# Editing an antibody Fv against a Roseateles tetratricopeptide repeat protein

The target is a tetratricopeptide repeat protein from Roseateles, possibly just one domain of it: MEPGDYYMLGSLRMREAKLESAAQCFEHDIALASKTGTYYFLGSSAIRLADLMLRLNNPSRAKEVMALVDDETGEYIDGAGFRTKAVLLREAEEQLIHRPSAE

The starting Fv, with heavy (HC) and light (LC) chains each numbered sequentially: VH: EVQLVQSGAEVKKPGESLKISCKGSGYNFLSHPISWVRQMPGKGLEWMGFIAPFEGITNYAPSFQGQVTISADKSISTAYLQWSSLKASDTAMYYCARLLSGRYGKSFDSWGQGTLVTVSS VL: DIQMTQSPSSLSASVGDRVTITCRASQSVGTDLAWYQQKPGKAPKLLIYAASSLQSGVPSRFSGSGSGTDFTLTISSLQPEDFATYYCQQLLTTPFTFGQGTKVEIK

Folding the sequences together gives this model.
């Protein structure tokens, strides 16, 4: 896999509604970018991964990966609409505060 | 303003350990690798390796693999270069530099001021 | 590993001269090449990235050209402050190797 290939694959998996598989692809994109120093899609993978982590009820991981996203960044995310770092962080905090007892 | 501030000059004896630092400010430390570059007296620039601070992933030039350790503490936006046992041949200036990376080009766009390491008996 | 060879190793030129420094890669690096200026006792300074893009704040007398294996840094009219050593660096793949440097002396 070349730098950027996992981003493209993850985007395809999102369009197929394969949420866990998409998240794994974006995790792999971030890791490969870090290993190679070639950051074609780093912020775009991070913001998509954070959105997926919220949909998969993992707000702690969502907050962690948002550290890679610049403060004013917003992007259209397939299946979620236009999302900003601020909105995603607020949603992650709300999940952490309002945890259902049977999640 | 992007700034990289390095720790001060060091005078050491062979066999001693050393850890020098590079603190980044004015940018998102986690989204840019930090490289270390050696310049021996009167010589050119040598890329030693980088660390990607978010994942903690390192990449070393082959000639430096196993000779030094690159690390980072992301809570204080600081990268480190360390030796477990210094040799006289480690006498050099050491720079840290930010790798700006993306689809439109890669570069070392910001550099620390350098740390002079002198190793002599 | 990709080897970077600069030519010449040193040169002397007069203020106002056109100076050309070349850099050759042992295999293609596309346009993933940067040029740096280093003055004695100072850290390197980025001049050119992506082979031909001028870094912000760098005088327009500096220009870069080339792709693949052959690259050129040109100073159109040498100034007294351009006395320095110049380095190319490939950034396609690790290790991100530098050329050996070209020392420019003003006479």

All structures and outcomes here are computed predictions, not laboratory measurements.

## Candidate 1: HC Tyr28, HC Trp50, LC Arg92

With tyrosine in place of HC Asn28, tryptophan in place of HC Phe50 and arginine in place of LC Leu92, predicted affinity is far lower. In the template, meaning the best design so far, HC Asn28 in CDR-H1 hydrogen-bonds to the backbone of target Ala67. HC Phe50 in CDR-H2 rests on target Thr36 and Gly37, while LC Leu92 only grazes the target. Bulkier side chains may not fit, but there is no reliable pose to check.

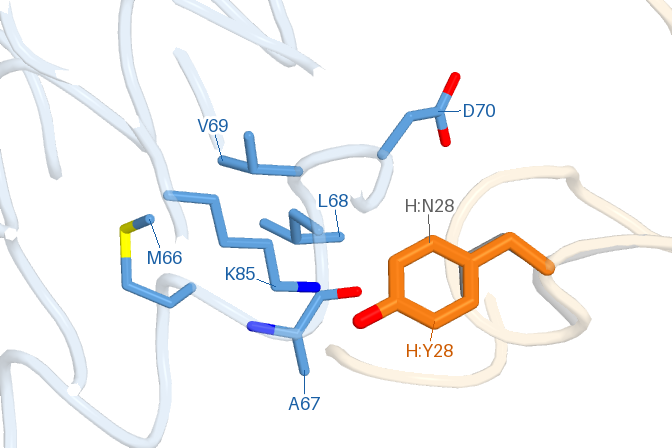
Tyrosine in place of HC Asn28, overlaid on the template's pose near target Ala67 and Asp70, with the old side chain gray, the new one orange and the target blue. These views use one predicted model apiece and draw its polar contacts as dashes; the text counts only contacts that most of the models share.

## Candidate 2: HC Tyr55, HC Lys100

Tyrosine in place of HC Glu55 and lysine in place of HC Leu100 leave predicted affinity about the same. The CDR-H2 glutamate only brushes the target, whereas tyrosine hydrogen-bonds to target Glu27 and Arg61 and lies against Ile30 and Ala31. HC position 100 makes no lasting contact either way. The contacts don't explain the lack of gain, and neither edit is kept.

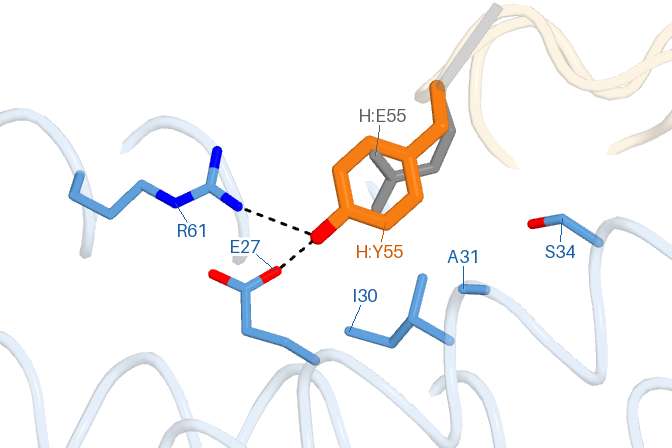
Tyrosine in place of HC Glu55, with target Glu27, Ile30, Ala31 and Arg61.

## Candidate 3: HC Arg33, Leu50, Lys55, Trp59

HC arginine in place of Pro33, leucine in place of Phe50, lysine in place of Glu55 and tryptophan in place of Asn59 are predicted to impair binding severely. The template's proline sits against target Tyr39, and its asparagine hydrogen-bonds to the backbone of target Lys35. Changing both along with HC Phe50 probably disrupts one continuous patch, though the model cannot place this candidate with confidence.

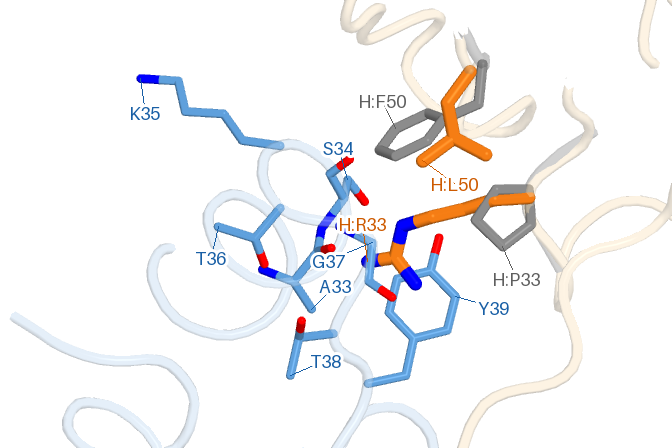
Arginine in place of HC Pro33 and leucine in place of HC Phe50, overlaid on the template's pose beside target Ala33 through Tyr39.

## Candidate 4: HC Trp54, Gln102, Lys103

With HC tryptophan in place of Phe54, glutamine in place of Gly102 and lysine in place of Arg103, the Fv is predicted to bind more tightly. The CDR-H2 phenylalanine covers target Glu64, Val65 and Leu68 on one helix. Tryptophan keeps Leu68, reaches Ala33, Ser34, Tyr39 and Leu42, and hydrogen-bonds to the Ile30 backbone. In CDR-H3, glutamine only skims target Tyr40, and lysine retains that contact but loses Phe41. The larger ring may help, although its effect is not isolated. This becomes the template.

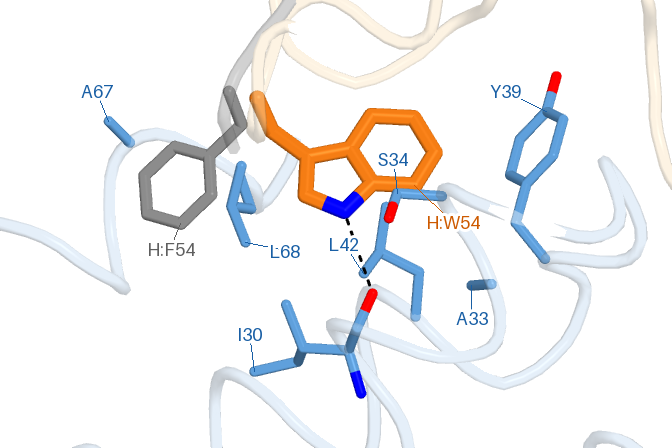
Tryptophan in place of HC Phe54, among target Ile30, Ser34, Tyr39, Leu42 and Leu68.

## Candidate 5: HC Ala31, Ile99, Lys100, LC Tyr96

Predicted affinity is much lower with HC alanine in place of Ser31, isoleucine in place of Leu99 and lysine in place of Leu100, plus tyrosine in place of LC Phe96. Alanine loosens the serine's contact with target Leu68. Isoleucine loses both the leucine's close fit on target Gly37 and its backbone hydrogen bond to Tyr39, perhaps because it branches nearer the main chain. The lysine makes no lasting contact, and a new bond from LC Tyr96 to the target Thr36 backbone evidently does not compensate.

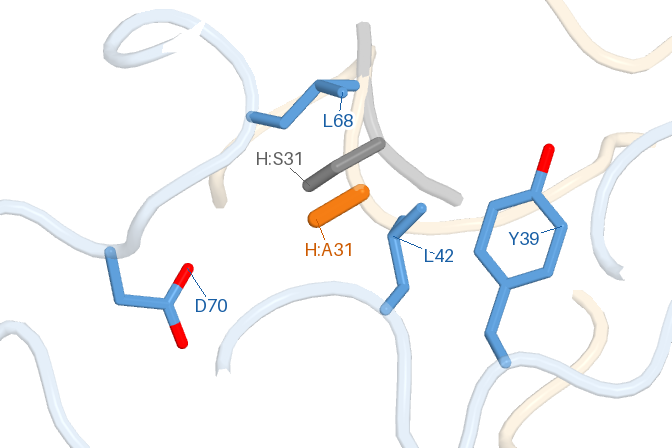
Alanine in place of HC Ser31, with target Tyr39, Leu42, Leu68 and Asp70.

## Candidate 6: HC Ser52, Tyr55

Serine in place of HC Ala52 and tyrosine in place of HC Glu55 are predicted to improve binding, and both carry forward. Serine stays against target Ser34 while adding hydrogen bonds to its backbone and to Tyr39, a lot for one extra hydroxyl. Tyrosine trades the glutamate's contact with target Ser34 for Ile30, Ala31 and a hydrogen bond to Glu27. Since candidate 2 also has this tyrosine and gains nothing, the serine or the changed surroundings may matter.

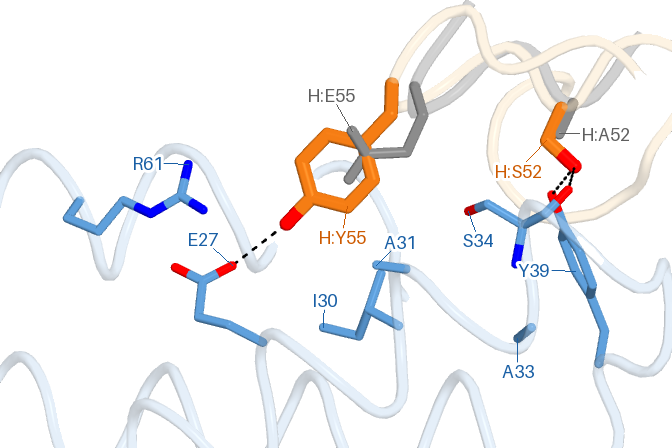
Serine in place of HC Ala52 and tyrosine in place of HC Glu55, with target Glu27, Ile30, Ser34 and Tyr39.

## Candidate 7: HC Ser50, Arg59, Tyr99

With HC serine in place of Phe50, arginine in place of Asn59 and tyrosine in place of Leu99, the Fv is predicted to bind far more weakly. No dependable pose emerges. The original residues together cover target Lys35 through Gly37, where a helix ends in a loop. Serine probably leaves a gap, and arginine could repel the target lysine.

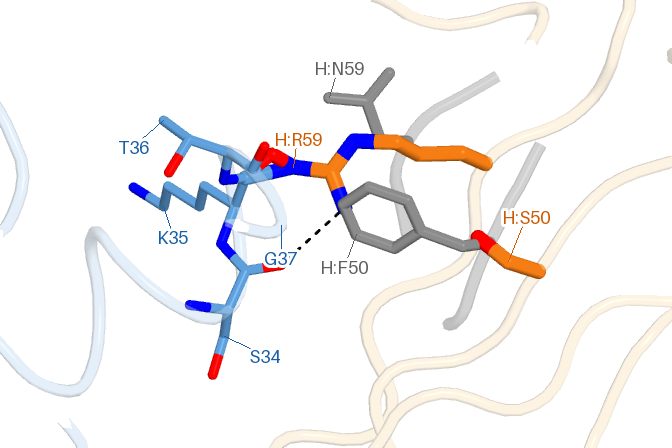
Arginine in place of HC Asn59 and serine in place of HC Phe50, beside target Ser34 through Gly37.

## Candidate 8: HC Tyr50, Ile101, His103, LC Gly94

HC tyrosine in place of Phe50, isoleucine in place of Ser101 and histidine in place of Lys103, with glycine in place of LC Thr94, are predicted to impair binding greatly. The template's serine hydrogen-bonds to the backbone of target Gly37 and Tyr39, something an isoleucine side chain cannot do. That is a plausible cause, but the pose is uncertain, and the other edits also alter residues near target Thr36 and Tyr40.

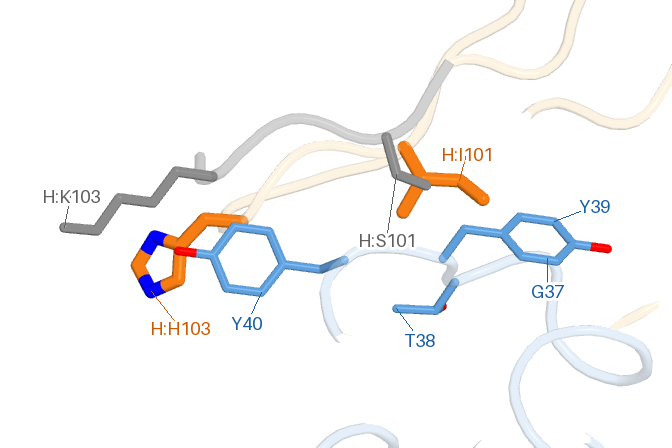
Isoleucine in place of HC Ser101 and histidine in place of HC Lys103, beside target Gly37 through Tyr40.

## Candidate 9: HC Phe30, Phe54, Tyr103, Gln105

Predicted affinity is higher with HC phenylalanine in place of both Leu30 and Trp54, tyrosine in place of Lys103 and glutamine in place of Gly105. Both phenylalanines keep their predecessors' partners: target Ala67 for HC Phe30, and target Glu64, Val65 and Leu68 for HC Phe54. The two CDR-H3 replacements only brush target Tyr40.

The gain may be indirect, since new hydrogen bonds join HC Asn28 to target Asp70, HC Tyr55 to target Arg61, and the backbones of HC Ser101 and target Tyr39. All four edits enter the template, so the tryptophan is evidently dispensable.

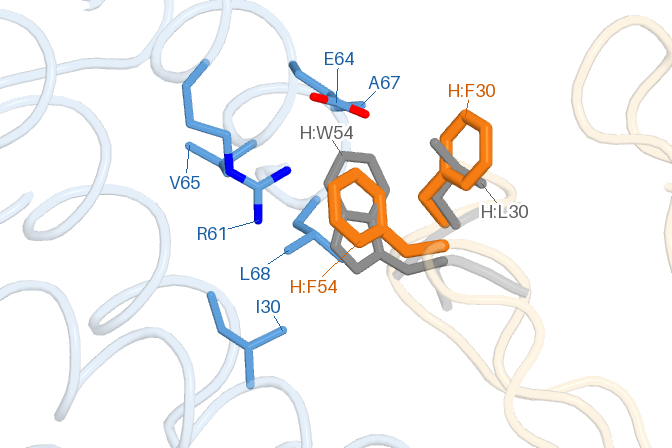
Phenylalanine in place of HC Trp54 and HC Leu30, with target Glu64, Val65, Ala67 and Leu68.

## Candidate 10: HC Met31, His54

With methionine in place of HC Ser31 and histidine in place of HC Phe54, predicted affinity is lower. Methionine spreads over target Leu68, Val69 and Asp70 but gives up the serine's hydrogen bond to Asp70. The smaller, more polar histidine loses target Val65. HC Asn28 also loses its bonds to target Val69 and Asp70, suggesting that nonpolar bulk is a poor trade at this loop.

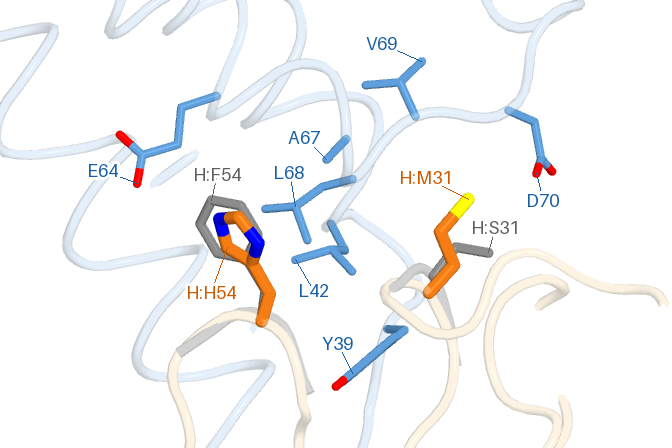
Histidine in place of HC Phe54 and methionine in place of HC Ser31, near target Glu64, Leu68 and Asp70.

## Candidate 11: HC Leu54, Glu102, Glu104

HC leucine in place of Phe54 and glutamate in place of both Gln102 and Tyr104 give a much lower predicted affinity and no trustworthy pose. The edits remove two rings, one from the helix around target Val65 and one from target Tyr40 and Phe41. HC Glu102 might also bring a like charge near target Asp70.

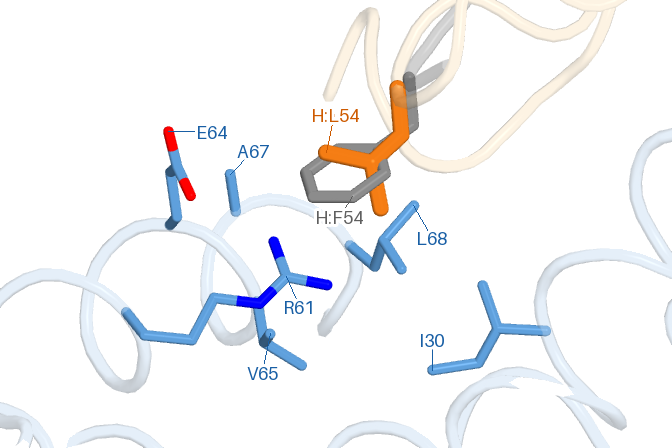
Leucine in place of HC Phe54, near target Glu64, Val65 and Leu68.

## Candidate 12: HC Leu30, Gly102

Leucine in place of HC Phe30 and glycine in place of HC Gln102 are predicted to impair binding. Both restore starting residues, so at least one of those earlier edits appears useful. Leucine still meets target Ala67, but the glutamine's faint contacts with target Tyr39 and Asp70 disappear, as does the bond from HC Asn28 to target Asp70. The larger residues may help position the loops.

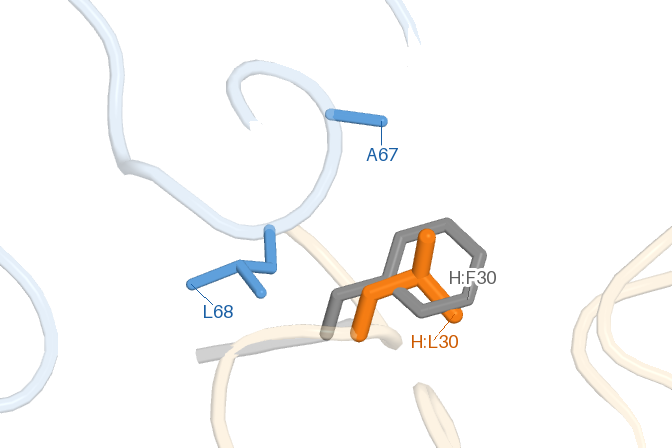
Leucine in place of HC Phe30, with target Ala67 and Leu68.

## Candidate 13: HC Arg52, Thr57, LC Tyr96

With arginine in place of HC Ser52, threonine in place of HC Ile57 and tyrosine in place of LC Phe96, the Fv is predicted to bind much more weakly. Its placement is unresolved. Arginine may be too large for the serine's spot by target Ser34, and threonine offers less surface than isoleucine to target Ser34 and Lys35. The LC edit, near target Thr36, is shared with candidate 5 and could also contribute.

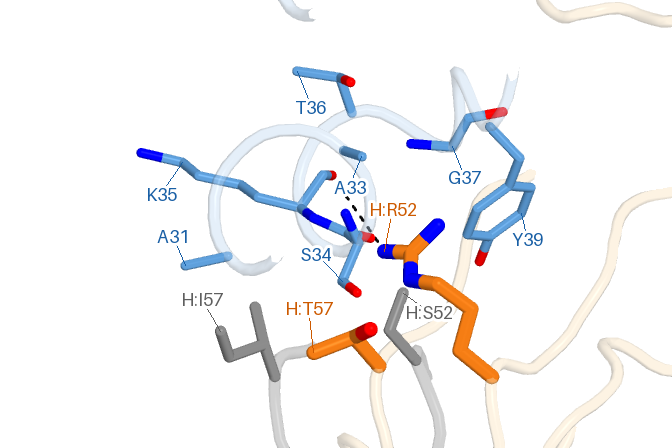
Arginine in place of HC Ser52 and threonine in place of HC Ile57, near target Ser34, Lys35 and Tyr39.

## Candidate 14: HC Ile54, Glu55, Pro101, Gly106

HC isoleucine in place of Phe54, glutamate in place of Tyr55, proline in place of Ser101 and glycine in place of Lys106 are predicted to impair binding sharply. Although the pose is unreliable, chemistry suggests several costs. Both CDR-H2 rings go, proline has neither a hydroxyl nor a backbone NH to offer the target loop, and glycine cannot reproduce the lysine's hydrogen bond to target Thr38.

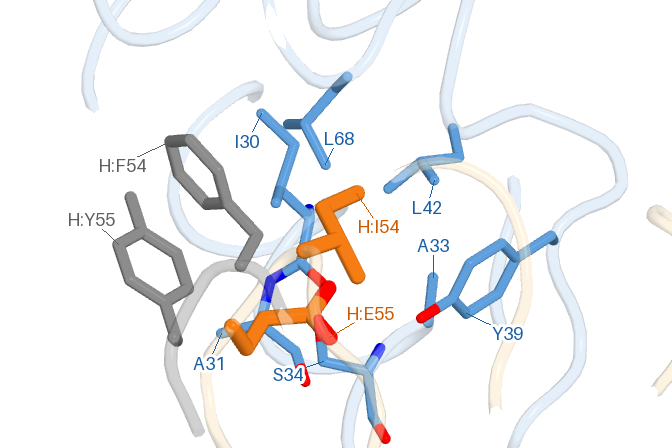
Isoleucine in place of HC Phe54 and glutamate in place of HC Tyr55, overlaid on the template's pose near target Ile30, Ser34 and Leu68.

## Candidate 15: HC Tyr50, Tyr52, Asn55, Asp103

Predicted affinity is far lower with HC tyrosine in place of both Phe50 and Ser52, asparagine in place of Tyr55 and aspartate in place of Tyr103. The tyrosines may crowd target Ser34 through Gly37, and asparagine is probably too short to reach target Glu27 and Arg61. The residue that aspartate replaces has little contact to lose. With no credible pose, the cause stays open.

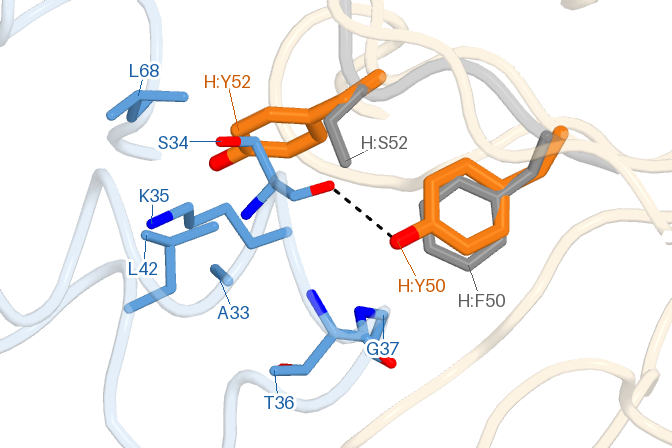
Tyrosine in place of HC Phe50 and HC Ser52, beside target Ala33 through Gly37.

## What this target wants from a binder

The best design is candidate 9, predicted to bind far more tightly than the start, with a confidently modelled interface. Its differences from the start are HC Phe30, Ser52, Tyr55, Gln102, Tyr103 and Gln105: VH: EVQLVQSGAEVKKPGESLKISCKGSGYNFFSHPISWVRQMPGKGLEWMGFISPFYGITNYAPSFQGQVTISADKSISTAYLQWSSLKASDTAMYYCARLLSQYYQKSFDSWGQGTLVTVSS VL: DIQMTQSPSSLSASVGDRVTITCRASQSVGTDLAWYQQKPGKAPKLLIYAASSLQSGVPSRFSGSGSGTDFTLTISSLQPEDFATYYCQQLLTTPFTFGQGTKVEIK

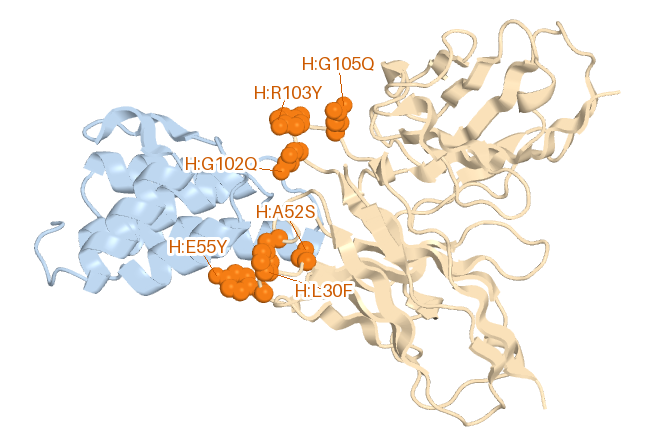
The final complex, with the target pale blue, the binder pale orange and side chains that differ from the start as orange spheres.

The heavy chain carries the interface. The predictions favor aromatic rings at HC Phe54 against the target's Glu64–Leu68 helix, at HC Tyr55 by target Glu27, Ile30 and Arg61, and at HC Tyr104 on target Tyr40 and Phe41. HC Phe30 and Gln102 are worth keeping as a pair.

They also favor small hydrogen-bonding side chains: HC Asn28 and Ser31 at target Asp70, and HC Ser52, Asn59 and Ser101 along the target backbone from Ser34 to Tyr39. HC Pro33, Phe50, Ile57 and Leu99 supply nonpolar contact along that same stretch, and HC Lys106 bonds to target Thr38.

The predictions argue against bulky replacements for those serines and asparagines, anything smaller than phenylalanine at HC 54, and edits to HC Phe50. Every such candidate is predicted to bind more weakly, but each carries several edits, so these are patterns rather than isolated effects.